Substitutions in a nanobody directed at an HTH cro/C1-type protein

A helical surface that mixes exposed hydrophobic groups with polar and charged side chains poses a double problem: a binder must cover the former without leaving the latter buried and unpaired. Here the surface belongs to an HTH cro/C1-type domain-containing protein from Sphingomonadaceae, and the binder is a 118-residue nanobody. All structures and effects described are predictions from computer models, and none has been checked by experiment.

The target sequence, possibly one domain of the protein, is: MPISRLDMEQQHPLDSLFASAKANRIPMSRVCERAGVDPTTPSRWKRGLTRPTADKLFELQKALAVLVEEREAEIAAVSN

The starting nanobody is: QVQLQESGGGLVQAGGSLRLSCAGSGRYFFSAIKAWFRQAPGKEREFVSSITLHPVSYVYRDSVKGRFTIARDNAANAVYLQMNSLKPEDTAVYYCAAYRWRATHVYWGQGTQVTVSS

Predicted starting complex, target first:
């Protein structure tokens, strides 16, 4: 599959999202599930089968933030 | 609670530039997501751009990529939208939004008008 300049440029925002999920030890499948996104969708973007939309990336950003906040809230409740 | 105030809108000719600012205060201003939306008369509010805190990442609506840049200034408790190469179709009220804990609450500013003339 040929890699275009546009495809390479769009991989940066997606890679940042993957790196963030990994750094927080949250599986990308959990992020997709929370966002209502098919868990295979990020793999399709990496393989060049489909292109991510801004709305989709924004939904994934929101889902990850929620999952991180929920984990922090659960930790705080147990620590009391 | 989060309080948001946009500024920097105005009238500009096509091809011009504006910088919008969103000043925030309150307990959750540094929450994970800040975003810009816009709404033209008779249309639904639409997503323009967003920035996250961990790690910093950016999303842009396709029609503004390469022309708009979202940024933040932690010292000023502010988020900015630099808008270059403005087009008449960018005319709208621009809103700052903050997504709060568990994303169950979204706080909106009151909006700032951007008008791009031919």
């Amino acid at each position: 599959m040929p890699i275009s300049r546009l495809d390479m440029e769009q991989q940066h925002p997606l890679d940042s999202l993957f790196a963030s999920a990994k750094a927080n030890r949250i599986p990308m499948s959990r992020v997709c599930e929370r966002a209502g996104v098919d868990p295979t969708t990020p793999s399709r973007w990496k393989r060049g089968l489909t292109r991510p939309t801004a709305d989709k990336l924004f939904e994934l950003q929101k889902a990850l933030a929620v999952l991180v906040e929920e984990r922090e809230a659960e930790i705080a409740a147990v620590s009391n | 609670q989060v309080q948001l105030q946009e500024s920097g809108g105005g009238l500009v000719q096509a091809g011009g530039s504006l910088r919008l600012s969103c000043a925030g205060s309150g307990r959750y201003f540094f929450s994970a997501i800040k975003a810009w939306f816009r709404q033209a008369p008779g249309k639904e509010r639409e997503f323009v751009s967003s920035i996250t805190l961990h790690p910093v990442s950016y999303v842009y609506r396709d029609s503004v990529k390469g022309r708009f840049t979202i940024a933040r200034d932690n010292a000023a408790n502010a988020v900015y939208l630099q808008m270059n190469s403005l087009k008449p179709e960018d005319t709208a009220v621009y809103y700052c939004a903050a997504y709060r804990w568990r994303a169950t609450h979204v706080y909106w500013g009151q909006g700032t008008q951007v008008t791009v003339s031919s």

Residues are numbered sequentially along each chain, without an antibody numbering scheme. Each round modifies the current lead, the best design so far, which is initially the starting nanobody.

Round 1 makes the substitution S57→R in CDR2, where the serine forms a hydrogen bond with target Q61. The predicted effect is strongly negative. The variant cannot be placed reliably on the target, so its contacts are unknown; a long, charged side chain may be hard to accommodate here.

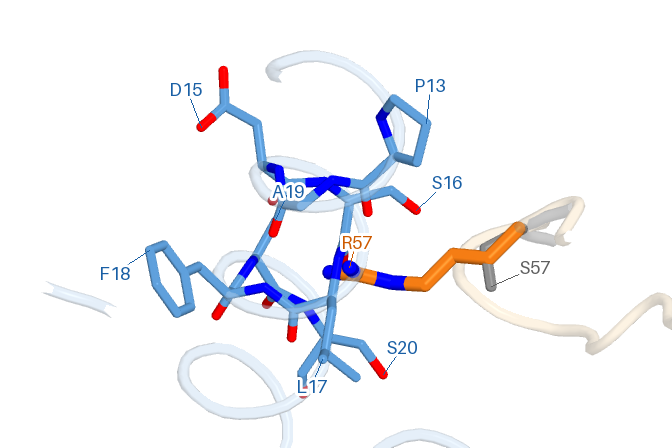
S57→R, overlaid on the earlier design's pose near target S16, L17 and S20, with the old side chain in gray, the new one in orange and target residues in blue. Throughout, dashed lines are the polar contacts of just the one model drawn; some don't hold up in repeat predictions, and the text doesn't count them.

Round 2 tests S50→R at a CDR2 serine that both rests against target F58 and hydrogen-bonds to target Q61. This is predicted to be severely damaging, and no dependable binding mode emerges. Serine offers a hydroxyl in very little space, and arginine probably cannot fit beside the phenyl ring in the same way.

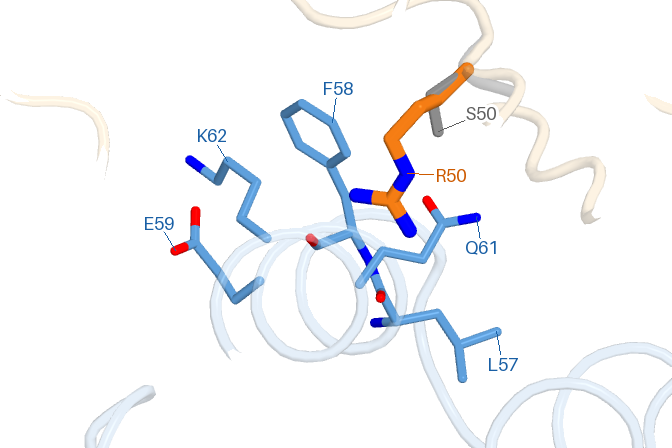
S50→R, overlaid on the earlier design's pose, with target L57, F58, Q61 and K62.

In round 3, S50→D replaces the same partner of target F58 and Q61 with a short acid. The variant fares far worse than the current lead, and its position on the target is uncertain. Even a modest gain in size may be too much here, and a carboxylate would be costly to strip of water next to an aromatic ring.

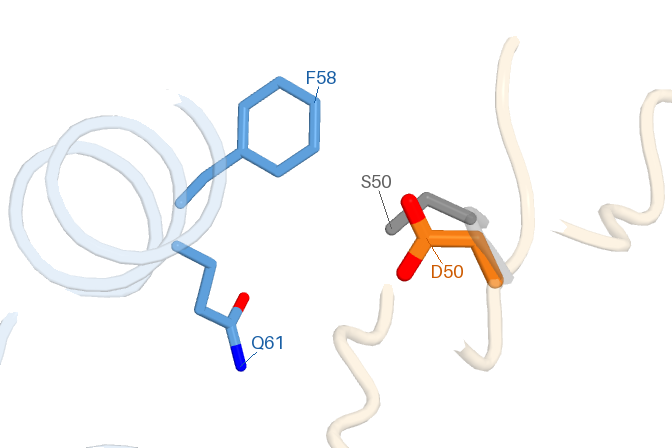
S50→D beside target F58 and Q61.

Round 4 introduces S57→Y, exchanging the serine that hydrogen-bonds to target Q61 for a phenol. A large negative effect is predicted, with no well-defined complex. Tyrosine retains a hydroxyl but carries it at the far end of a rigid ring, so, like arginine, it may reach too far for this position.

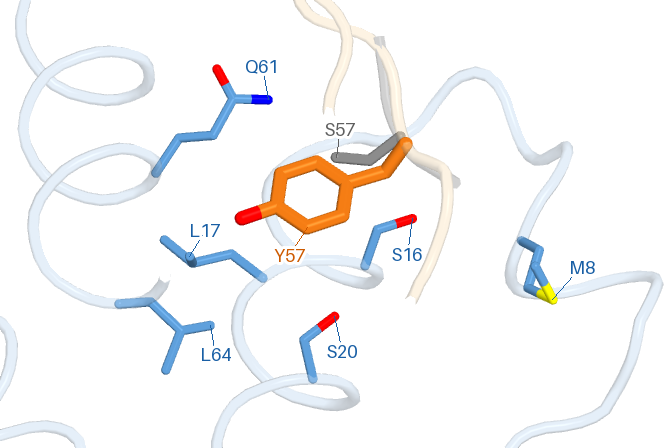
S57→Y among target S16, L17, S20, Q61 and L64.

Round 5 combines Y58→H in CDR2 with Y99→N in CDR3. Binder Y58 only grazes target P13 and Q61, whereas binder Y99 lies against target F58 and K62. Together the substitutions are predicted to be highly damaging, and the new contacts cannot be assigned. The more engaged Y99 is the likelier source of the loss, although this round does not separate the two.

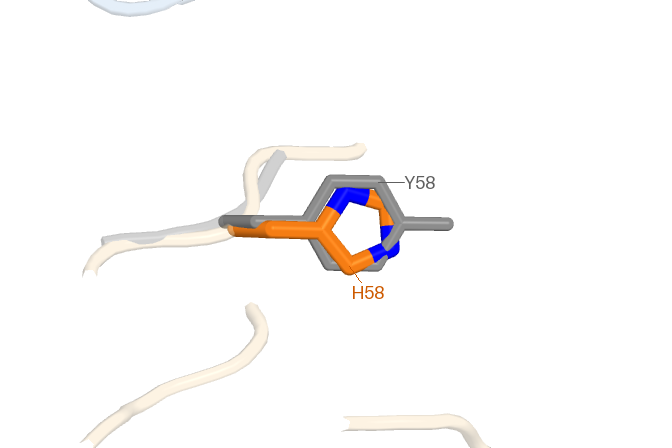
Y58→H, overlaid on the earlier design's pose, with no target residue near enough to be drawn.

Round 6 changes that CDR3 tyrosine alone, with Y99→V next to target F58 and K62. The predicted effect is again strongly negative, and the model settles on no trustworthy arrangement. Hydrophobic character alone appears insufficient: a broad ring can cover both a phenyl group and the aliphatic stem of a lysine, which valine and asparagine are probably too short to do.

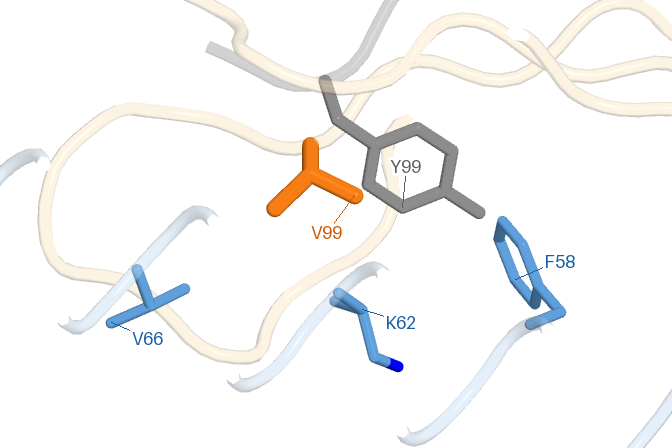
Y99→V with target F58, K62 and V66.

Round 7 pairs S50→N with W101→K. The serine contacts target F58 and Q61, while the CDR3 tryptophan rests on target E69 and A73. The pair is predicted to be severely damaging and leaves the binding geometry unresolved. Lysine could in principle pair with the glutamate, but no net benefit appears. Crowding at binder position 50 would agree with the earlier rounds, though the lysine may also contribute.

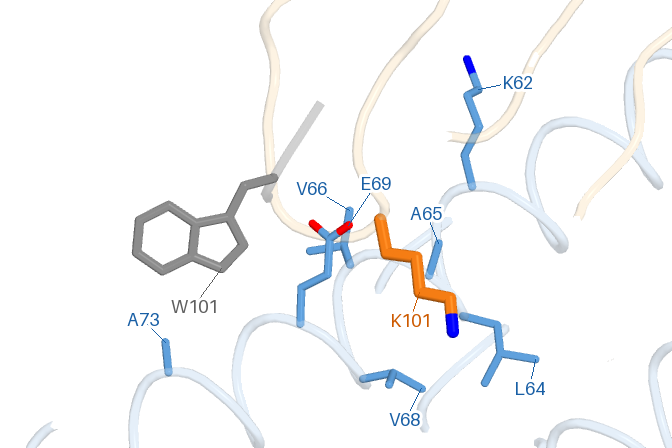
W101→K, overlaid on the earlier design's pose, near target A65, V66, E69 and A73.

In round 8, A32→D alters a CDR1 alanine in marginal contact with target A65 and E69. The predicted effect is negative. No reliable placement is obtained, but repulsion between the new carboxylate and target E69 is a plausible cause.

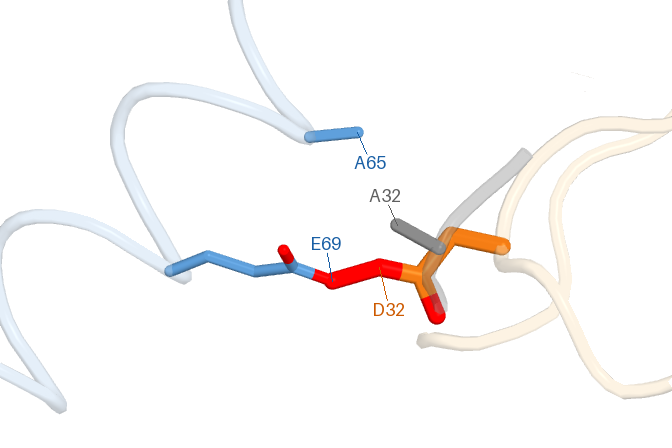
A32→D next to target A65 and E69.

Round 9 brings together I33→V in CDR1 and A103→T in CDR3. The isoleucine sits against target K62 and A65, and the alanine just brushes target V66. This combination is predicted to be damaging, with a complex too uncertain to interpret. Removing a carbon from binder I33 may loosen its packing, but an effect of the threonine cannot be excluded.

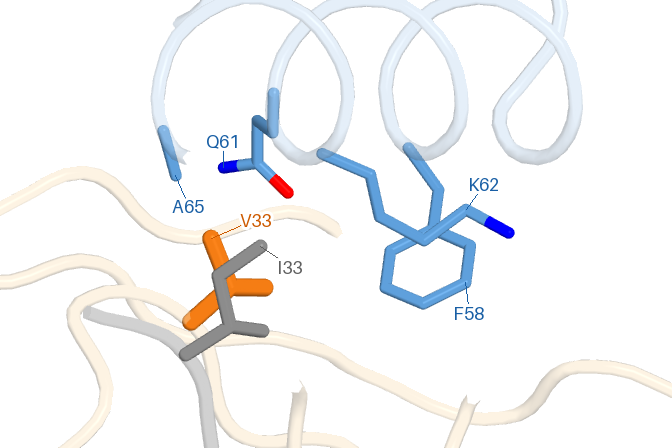
I33→V with target F58, Q61, K62 and A65.

Round 10 makes T52→G in CDR2, where the threonine packs against target Q61. The predicted effect is positive, and this variant becomes the current lead. The glycine keeps only a faint contact with Q61, but its neighbours gain partners: the backbone of binder H54 hydrogen-bonds to target N24, and binder P55 forms a backbone hydrogen bond with target S20 and meets target A23. Removing a β-branched side chain probably gives the loop the room or flexibility to settle against this helix.

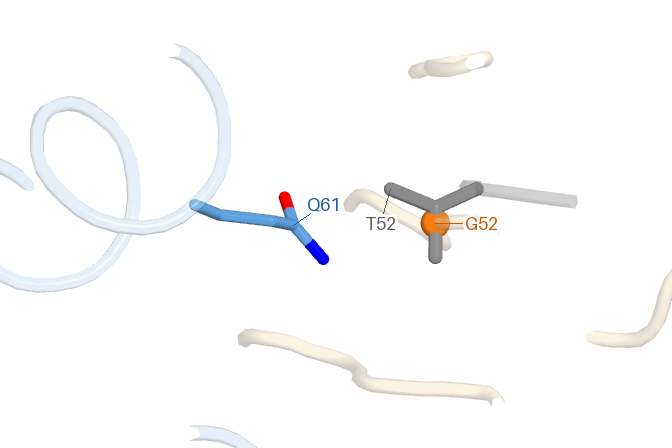
T52→G beside target Q61.

With G52 carried forward, round 11 adds S50→H and V56→T. Binder S50 contacts target F58 and Q61, and binder V56 lightly touches target S16. The prediction is strongly negative and yields no credible docking geometry. An imidazole may be too large for position 50, although its effect is not separated from that of the threonine.

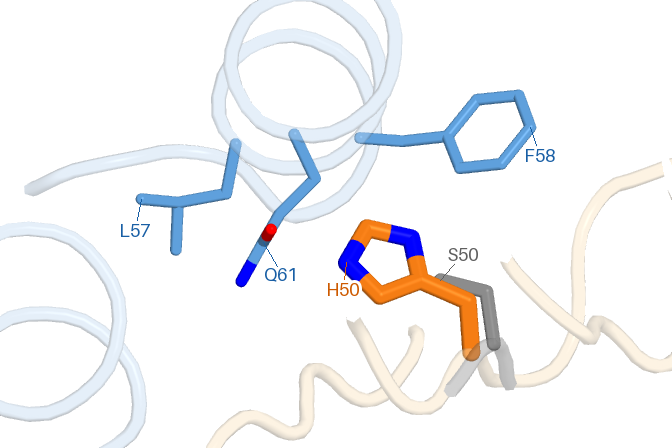
S50→H with target L57, F58 and Q61.

Round 12 tests P55→L. In the current lead, this CDR2 proline lies against target S20 and A23 and makes a backbone hydrogen bond to S20. The substitution is predicted to be damaging. Leucine still touches S20, but the A23 contact and the hydrogen bond disappear, as does the bond between binder H54 and target N24. These are the contacts gained in round 10, which suggests that the proline ring holds the loop in the shape they require.

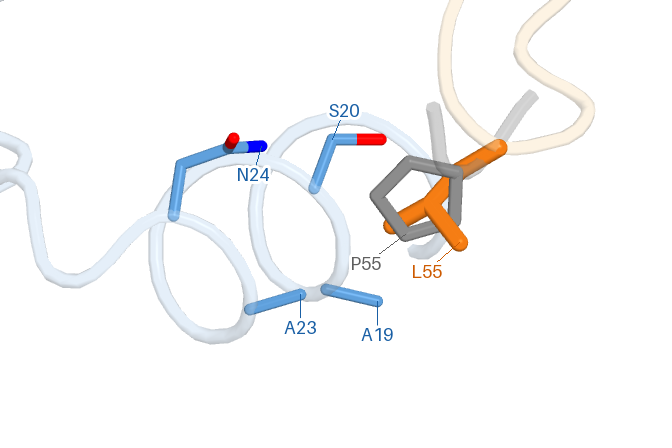
P55→L near target A19, S20, A23 and N24.

Round 13 introduces S50→W and S57→W. Binder S50 contacts target F58 and Q61, while binder S57 now rests on target S16 and hydrogen-bonds to Q61 through both backbone and side chain. Severe damage is predicted, and the nanobody has no clear position on the target. Two indole rings probably overfill the space around Q61, in keeping with the single bulky substitutions at each site.

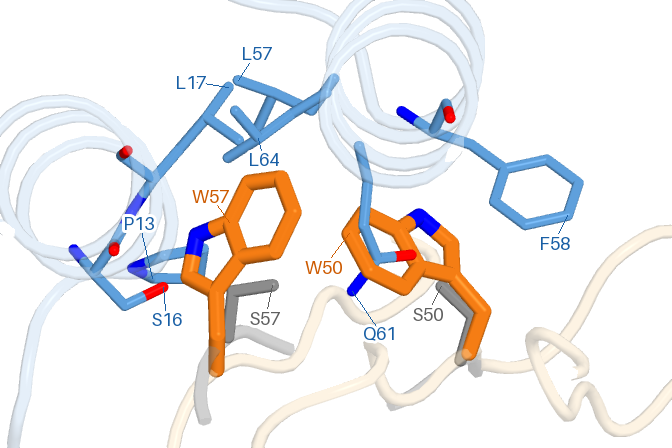
S50→W and S57→W, overlaid on the earlier design's pose, with target S16, L17, F58 and Q61.

In round 14, I51→M in CDR2 accompanies R102→T in CDR3. The isoleucine scarcely reaches target Q61. The arginine packs against target V66 and forms a salt bridge with target E70, although it also lies near the like charge of target R34. The predicted effect is negative. Methionine remains a marginal contact of Q61, and threonine finds no consistent partner. Losing the arginine's interactions may outweigh any relief of repulsion, but the methionine could also disturb CDR2.

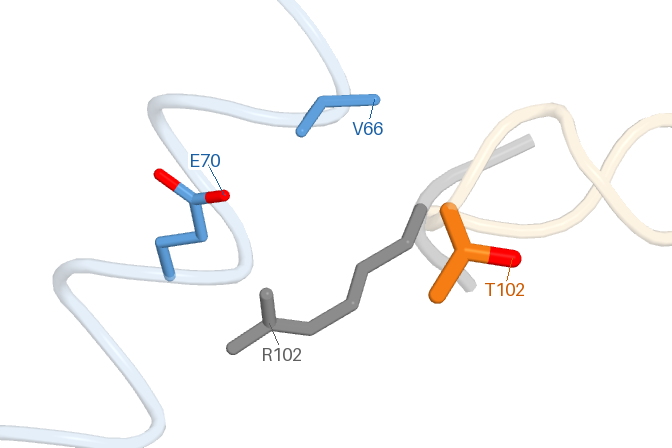
R102→T with target V66 and E70.

Round 15 changes two CDR2 neighbours, Y58→T and V59→H. The tyrosine's backbone hydrogen-bonds to target S16, and the valine sits against target A54 and L57. The pair is predicted to be highly damaging, and no contacts can be read with confidence. A larger, polar histidine may suit that aliphatic patch poorly. However, this variant and that of round 5 both lack binder Y58, so the tyrosine may matter too.

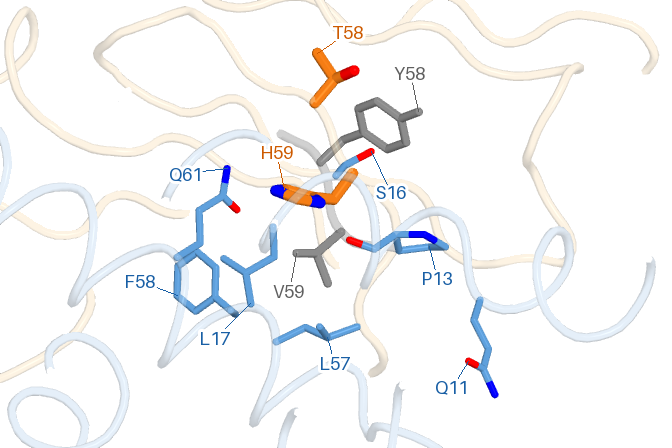
Y58→T and V59→H near target P13, S16, L57, F58 and Q61.

Round 16 combines S57→I with W101→V. The serine touches target S16 and hydrogen-bonds to target Q61, while the tryptophan lies on target E69 and E70. The pair is predicted to be advantageous, and both substitutions join G52 in the current lead. Binder I57 gives up the side-chain hydrogen bond but keeps the backbone one, and packs against target S16, L17, S20 and Q61. Binder V101 retains contact with E69. Elsewhere, binder F37 gains contact with target F58 and binder L53 with target Q61, while the backbone bond from binder Y58 to target S16 is lost. A compact, branched hydrophobe may fill a space that arginine, tyrosine and tryptophan overrun, although the gain cannot be credited to either substitution alone.

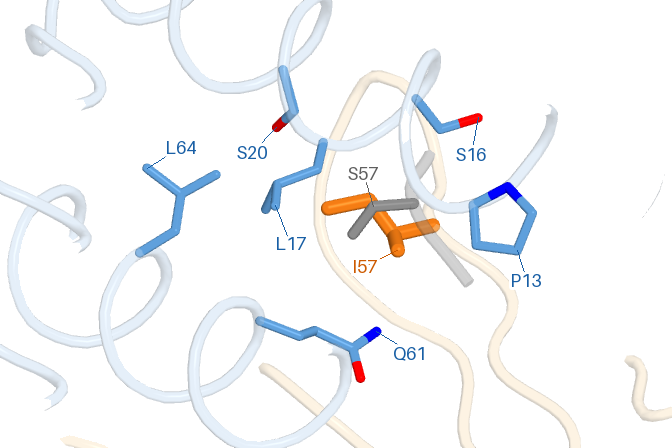
S57→I among target S16, L17, S20, Q61 and L64.

The best design overall carries T52→G, S57→I and W101→V. It is predicted to be far better than the starting nanobody, and its interface is modelled with moderate confidence.

Its sequence is: QVQLQESGGGLVQAGGSLRLSCAGSGRYFFSAIKAWFRQAPGKEREFVSSIGLHPVIYVYRDSVKGRFTIARDNAANAVYLQMNSLKPEDTAVYYCAAYRVRATHVYWGQGTQVTVSS

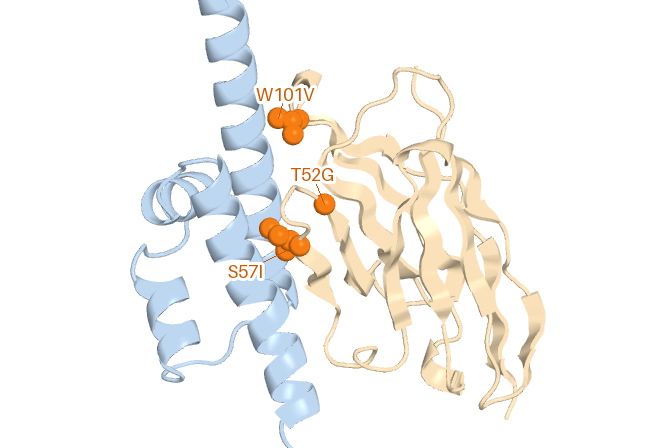
The whole final complex, with the target in pale blue, the binder in pale orange and the side chains that differ from the start as orange spheres.

The predictions favor a binder that fits closely around target F58 and Q61. Binder A35, F37, F47, S50 and Y99 surround the phenyl ring, while binder I33, S50, L53 and I57 engage the glutamine. Within this core, the preferred binder residues are a small hydroxyl-bearing serine at 50 and an aromatic tyrosine at 99. Paired substitutions give less direct support for branched aliphatic side chains at 33, 57 and 59. Glycine at 52 and proline at 55 appear to shape CDR2 so that its backbone can hydrogen-bond to target S20 and N24.

Toward the rim, valine can serve at binder position 101, at least alongside I57, and the predictions tentatively favor keeping binder R102 near the acidic target residues E69 and E70. The framework also contributes an untested salt bridge from binder D62 to target R51. The changes to the binder that the predictions disfavor are larger or charged residues at 50, long or aromatic ones at 57, short side chains at 99, leucine in place of the loop proline, and an acid at 32 facing target E69.